The target was CbiX, a cobalamin (vitamin B12) biosynthesis protein from Clostridia, or possibly one domain of it. The site was a largely helical surface, bordered by loops, that mixed charged and nonpolar side chains.

Target sequence: MKALLIIAHGSRVDDSAGVMERLASKLKGMGRYDLAEVAYVQFQQPGIGEAVARLVERGAKEIVAVPAFLFRGVHVTRDIPGELKVSKDAHPGVKIFLAEPIGYDERICEILAERAAGEVVEIS

Starting nanobody: QVQLQESGGGLVQAGGSLRLSCAASGSISNLIGKGWYRQAPGKQRELVAHSNYFGMTYYADSVKGRFTISRDNAKNTVYLQMNSLKPEDTAVYYCNAIRFVGPYTVADYWGQGTQVTVSS

The two are predicted to dock like this:
């Protein structure tokens, strides 16, 4: 069974859980992964360890982790690999892969252009 | 090098409590996570609890609700509070630390282990 793990930073002030859960649900619905979960580096639950454990409990044998980050910052290069290493230790029979973050993509440009052309708030 | 020193193990009756401590010393910059593993005779070492640099925690299902990991950053010490102990918790408990050594690369460090024995 193949699972997708979407990893976000988390937010103390903004509840991004609804956005991340919608993304994970849509990705699962595309039929390329049998399972999908969201995890957070900090500020929100579940953390990476708990999210991996949930996937393994549901039968995941392969997990592809994708950082929902635009850039390769310290979370992508340090914190996420460290947590995934701990998860591999906890579940040695499961294969864990780390994908590239979002980075540049023409589709991101289209989203930004739509937002800029949509409803805006003038800063006083 | 990172040195890890555990303490607090021992013999306890079922239903009792113990608190393990693990002090880290040496080259402790870039430690990004600390945790506790255990190994019972004839079994593989298993993760018990982990706390990352930001305080996010993970617990094995077998100990969830009974064990609590915490840390004192000023003392570079991680603790495992073990309540409602059961005979199946009998094991050698190892402190673990994860050190960032480069992009996408971490190294494990281990203590010597401390015996916890829970009698029925």
């Amino acid at each position: 069974m193949k699972a997708l793990l979407i990893i976000a930073h988390g937010s103390r002030v903004d509840d991004s859980a609804g956005v991340m859960e919608r993304l994970a649900s849509k990705l699962k619905g595309m039929g390329r992964y049998d399972l999908a979960e969201v995890a957070y580096v900090q500020f929100q639950q579940p953390g990476i360890g708990e999210a991996v454990a949930r996937l393994v409990e549901r039968g995941a044998k392969e997990i592809v982790a994708v950082p929902a980050f635009l850039f390769r910052g310290v979370h992508v290069t340090r914190d996420i690999p460290g947590e995934l290493k701990v998860s591999k230790d906890a579940h040695p029979g499961v294969k864990i892969f780390l994908a590239e973050p979002i980075g540049y993509d023409e589709r991101i440009c289209e989203i930004l252009a739509e937002r800029a052309a949509g409803e805006v708030v003038e800063i006083s | 090098q990172v040195q890890l020193q555990e303490s607090g193990g021992g013999l306890v009756q079922a239903g009792g409590s113990l608190r393990l401590s693990c002090a880290a010393s040496g080259s402790i910059s870039n430690l990004i996570g600390k945790g506790w593993y255990r190994q019972a005779p004839g079994k593989q070492r298993e993760l018990v609890a982990h706390s990352n640099y930001f305080g996010m925690t993970y617990y094995a299902d077998s100990v969830k609700g009974r064990f609590t990991i915490s840390r004192d950053n000023a003392k570079n010490t991680v603790y495992l509070q073990m309540n409602s102990l059961k005979p199946e918790d009998t094991a050698v408990y190892y402190c673990n630390a994860i050190r960032f050594v480069g992009p996408y690369t971490v190294a494990d460090y281990w203590g010597q282990g401390t015996q916890v024995t829970v009698s029925s």

Every structure here was predicted, and every verdict on binding came from scoring those modelled interfaces, without measurement. Numbering ran sequentially along each chain, not by an antibody scheme. All mutations were in the nanobody, each mutant being compared with the template, the best design up to then.

## Mutant 1

Phe54Tyr in CDR2, with Phe100Ala and Asp108Gln in CDR3, was computed to be favorable and became the template. Tyr54 kept the ring contacts with the target's Val41, Gln42, His75 and Asp79, adding hydrogen bonds to the last two. Ala100 still reached the target's Arg78. Gln108 gave up a salt bridge to the target's Lys85, but replaced a like-charge encounter with Asp89 by a hydrogen bond. Any of these could have contributed.

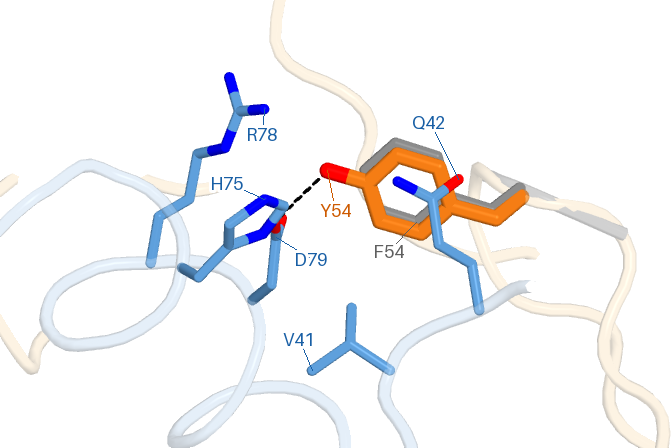
Phe54Tyr near target Val41, Gln42, His75 and Asp79, with the old side chain gray, the new one orange and target residues blue. Dashes in these pictures mark polar contacts in a single prediction; the discussion ignores those that don't recur across predictions.

## Mutant 2

Tyr54Val, Met56Trp and Pro103Asn made the nanobody far less likely to bind, by the model. No reliable placement emerged, so new contacts could not be read. Losing the ring at 54, or crowding the target's Gln42 with tryptophan, might have been responsible.

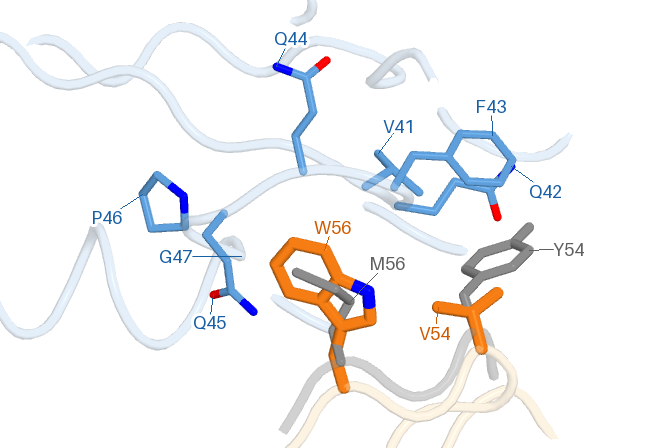
Met56Trp and Tyr54Val beside the target loop from Val41 to Gly47.

## Mutant 3

Met56Arg, Tyr58Ile and Gly102Ala were predicted to be tolerated, without gain, and the template stayed. Arg56 hydrogen-bonded to the target's Gln45 and the backbone of Tyr40, Val41 and Gln44. Ile58 left the target's Glu50 and Ala53 and met Val86, while the binder's Asn52 switched its hydrogen bond from Val41 to Glu83. Gains and losses may have cancelled.

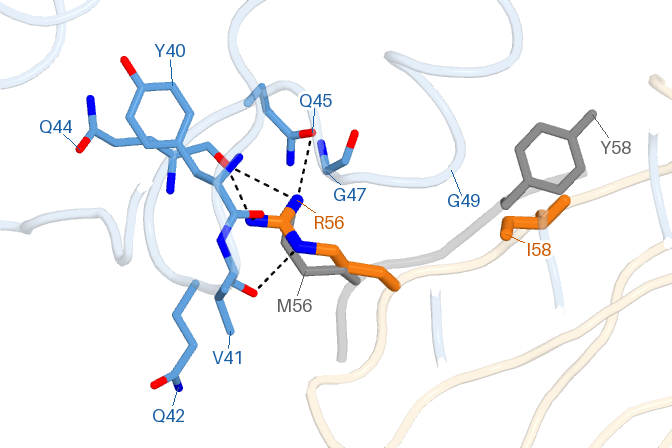
Met56Arg and Tyr58Ile near target Tyr40, Val41, Gln44, Gln45 and Gly49.

## Mutant 4

With Leu31Ile, Pro103Glu and Val106Ile, computed binding went up, giving a new template. Residue 31 made no lasting contact in either form. Glu103 settled against the target's Thr77, which proline had only grazed. The longer Ile106 moved from the target's Lys85 to Pro81 and Gly82, and the binder's Tyr104 regained contact with Pro81. Better coverage of this nonpolar helical patch plausibly helped.

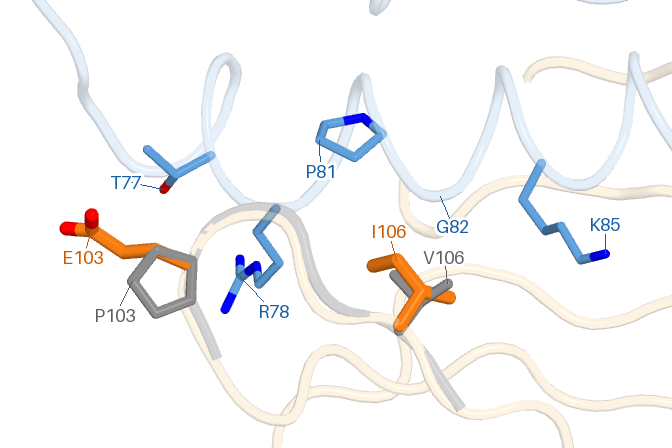
Val106Ile and Pro103Glu near target Thr77, Pro81, Gly82 and Lys85.

## Mutant 5

The mutant carrying Ile32Val and Tyr54Asn was predicted to bind more weakly and was dropped. In CDR1, Val32 rested against the target's Arg78, where isoleucine had made only glancing contact. Asn54 kept the hydrogen bond to the target's Asp79 but no longer lay against it or His75, and the binder's Asn52 lost its bond to the Val41 backbone. A hydrogen bond alone seemed a poor substitute for the ring.

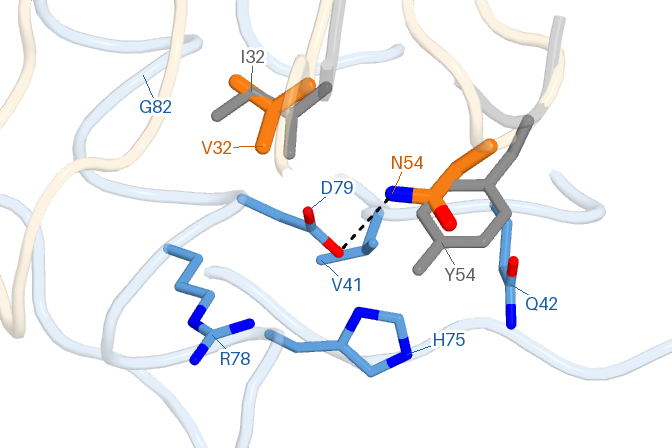
Tyr54Asn and Ile32Val near target Val41, Gln42, His75, Arg78 and Asp79.

## Mutant 6

Ile28Thr, Ile32Val and Gln108Glu were computed to be unfavorable and were set aside. Residue 28 stayed clear of the target, and Val32 touched its Arg78 and Asp79. Glu108 restored the salt bridge to the target's Lys85, but again put a negative charge beside Asp89 in place of a hydrogen bond. That repulsion was a plausible cost, alongside contacts lost by the binder's Leu47, His50 and Tyr58.

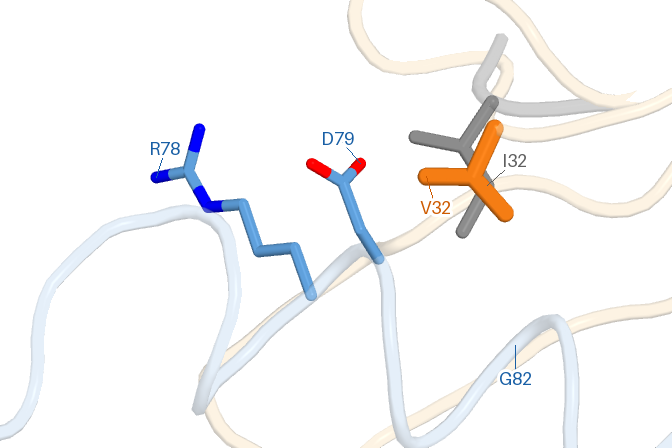
Ile32Val near target Arg78, Asp79 and Gly82.

## Mutant 7

Computed binding went down sharply with Gly102Ala, Tyr104Ile and Ile106Thr, so the template stood. Tyr104 had spread across the target's Val76, Thr77, Pro81 and Leu98. Isoleucine kept only Pro81 and a backbone-to-backbone hydrogen bond with Thr77, while the smaller, polar Thr106 merely brushed the helix. Ala102 had appeared in a tolerated mutant, pointing suspicion at the other two.

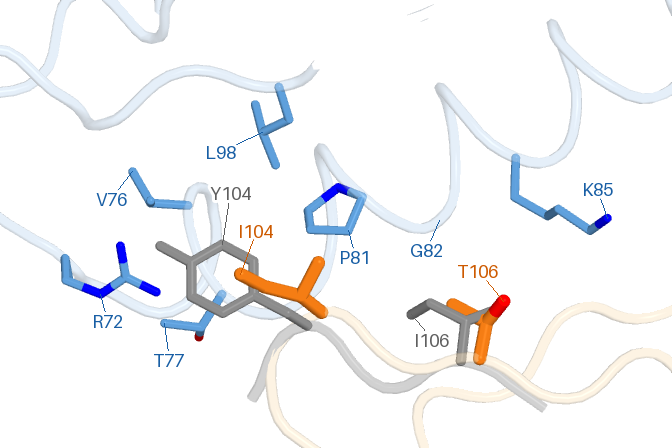
Tyr104Ile and Ile106Thr near target Val76, Thr77, Pro81, Gly82 and Leu98.

## Mutant 8

Lys34Met, Tyr53Asn and Ala107Arg, one in each CDR, were predicted to be advantageous and were carried forward. None of these positions held a steady contact with the target before or after, and the binder's His50 lost its hydrogen bond to the target's Glu83. The contacts did not explain the gain.

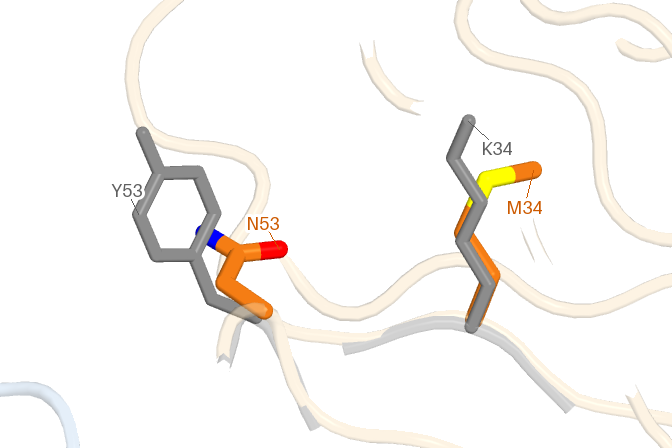
Lys34Met and Tyr53Asn, with no target residue close enough to be drawn.

## Mutant 9

Tyr54Phe, Ile98Thr and Tyr104Gly were predicted to be severely damaging and were not kept. Phe54 preserved the ring contacts but lacked the hydroxyl that bonded to the target's Asp79. Thr98 loosened the contact with the target's Val86. Gly104 retained just the backbone bond to the target's Thr77, and that missing side chain was probably the largest loss.

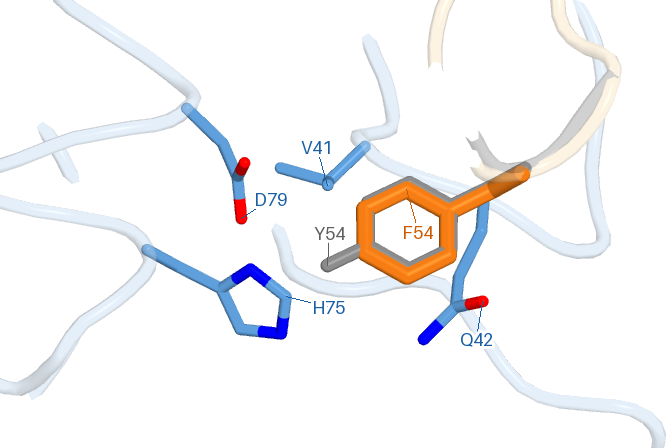
Tyr54Phe near target Val41, Gln42, His75 and Asp79.

## Mutant 10

Ile32Val with Ile98Val was predicted to bind more tightly and became the template. Val32 fitted against the target's Arg78 and Asp79, and residue 98 shifted from Val86 to Gly82. Elsewhere, the binder's Asn52 and Tyr104 gained hydrogen bonds to the target's Glu83 and Arg72, respectively, and Ile106 reached Lys85. Shorter side chains perhaps allowed closer seating. Val32 had also appeared in two unfavorable mutants, so its own effect remained uncertain.

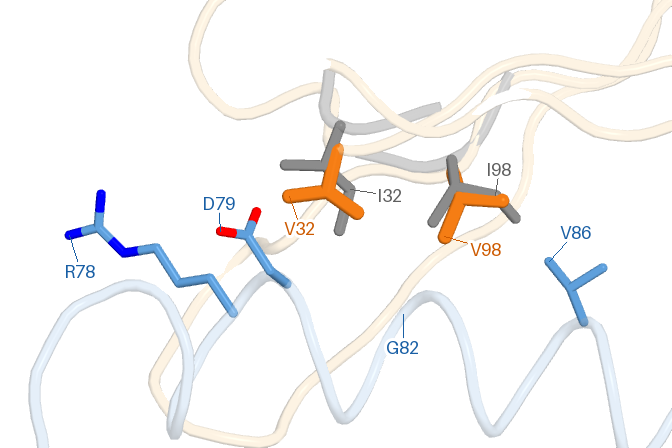
Ile32Val and Ile98Val near target Arg78, Asp79, Gly82 and Val86.

## Mutant 11

Tyr54Ser, Tyr58Trp and Glu103Leu were computed to be strongly unfavorable, leaving the template in place. Ser54 retained only the target's Gln42. Trp58 hydrogen-bonded to the backbone of the target's Gly49 but left Glu50. Leu103 still touched the target's Thr77, yet could not form the salt bridge that Glu103 had by then made with Arg72.

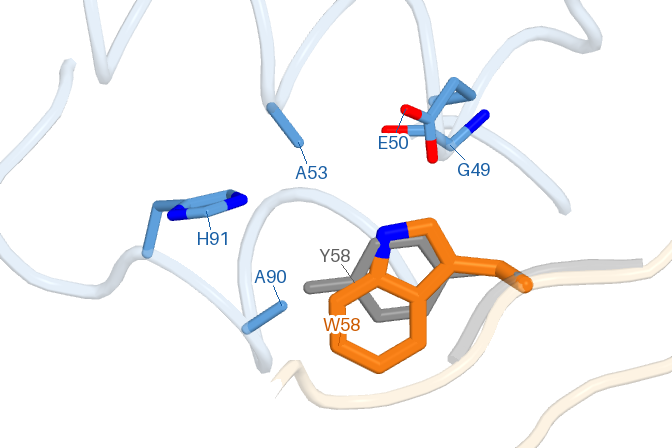
Tyr58Trp near target Gly49, Glu50, Ala53 and Ala90.

## Mutant 12

By the model, a mutant with Tyr54Leu, Glu103Pro and Tyr104His was much less likely to bind, and it was discarded. Leu54 lost the target's Val41 and the hydrogen bond to Asp79, and Pro103 gave up the salt bridge to Arg72. His104 bonded to the target backbone at Val76 and Thr77 but no longer reached Arg72 or Leu98, suggesting that the smaller ring covered too little.

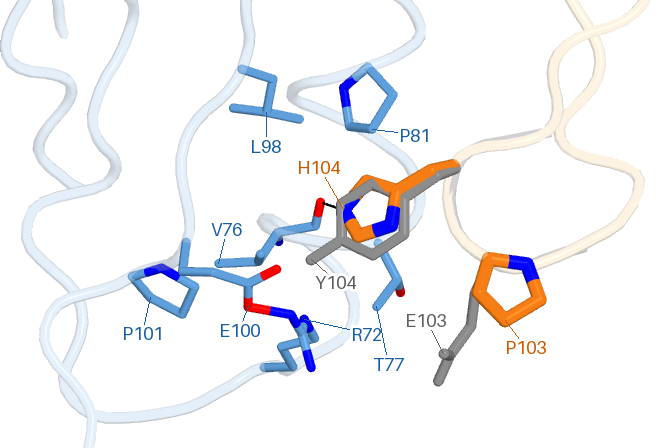
Tyr104His and Glu103Pro near target Arg72, Val76, Thr77, Pro81 and Leu98.

## Mutant 13

Asn52Asp, Gly102Tyr and Ile106Asp sent computed binding steeply down and were rejected. The model could not place this mutant with confidence. Asn52 had hydrogen-bonded to the target's Glu83, which would probably repel aspartate, and Asp106 would bring charge onto the patch at Pro81 and Gly82. The bulk of Tyr102 could also have interfered.

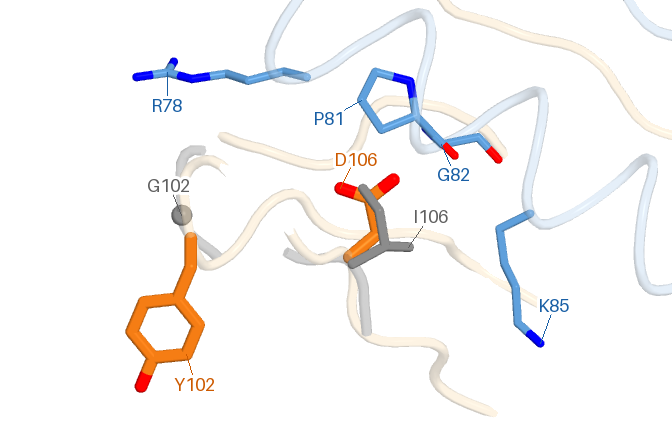
Ile106Asp and Gly102Tyr, laid onto the template's pose, near target Arg78, Pro81, Gly82 and Lys85.

## Mutant 14

The combination of Glu103Asn, Tyr104Asn and Gln108Gly was predicted to bind far more weakly and went no further. Asn103 and Gly108 lost contact with the target, and Asn104 only skimmed the surface tyrosine had covered. The target's Asp89 lost hydrogen bonds from both residue 108 and the framework's Tyr37.

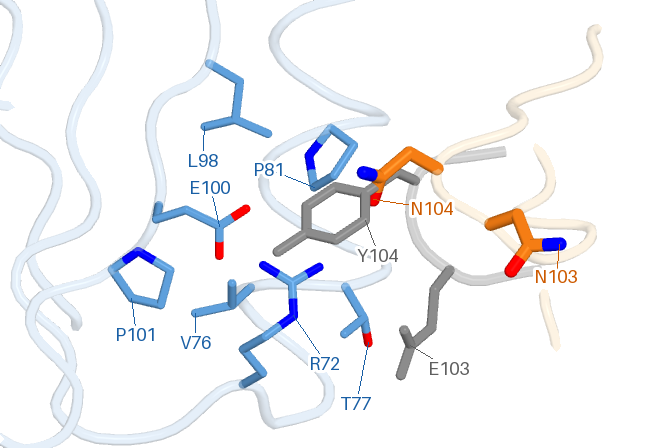
Tyr104Asn and Glu103Asn near target Arg72, Val76, Thr77, Pro81 and Leu98.

## Mutant 15

Tyr58Val and Gly102Val left computed binding about unchanged, and the template was retained. Val58 kept the target's Gly49 but lost Glu50 and Ala90, Val102 made no lasting contact, and the binder's Tyr104 lost its hydrogen bond to Arg72. These contacts appeared dispensable.

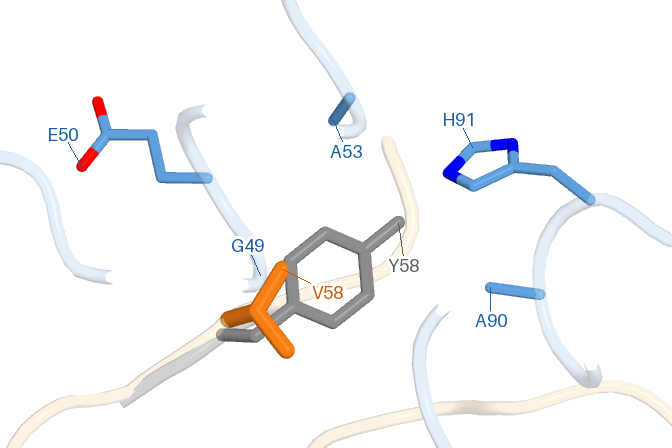
Tyr58Val near target Gly49, Glu50 and Ala90.

## What the target favored

The best design was mutant 10, which accumulated the mutations of mutants 1, 4 and 8. It was predicted to bind far more tightly than the start, with a confidently modelled interface.

Final nanobody: QVQLQESGGGLVQAGGSLRLSCAASGSISNIVGMGWYRQAPGKQRELVAHSNNYGMTYYADSVKGRFTISRDNAKNTVYLQMNSLKPEDTAVYYCNAVRAVGEYTIRQYWGQGTQVTVSS

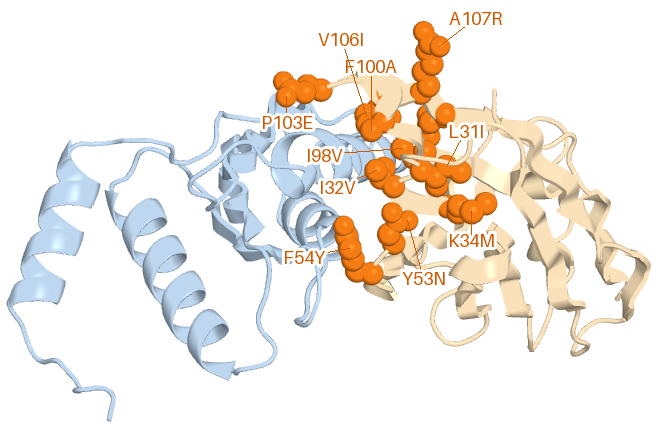
The final complex, with the target pale blue, the binder pale orange and side chains that differ from the start as orange spheres.

The predictions favored two binder tyrosines: Tyr54, against the target's Val41, Gln42 and His75 and hydrogen-bonded to Asp79, and Tyr104, spanning Arg72, Val76, Thr77, Pro81 and Leu98. Every mutant replacing either tyrosine fared worse, though always with other mutations present.

Around them, the model preferred aliphatic side chains at binder positions 32, 98 and 106 along the target's helix, glutamate at 103 facing Arg72, and neutral amides at 52 and 108 facing Glu83 and Asp89. Positions 58 and 102 tolerated some aliphatic replacements. The predictions argued against shrinking either tyrosine, making 106 polar, or placing acids at 52 or 108 beside the target's own.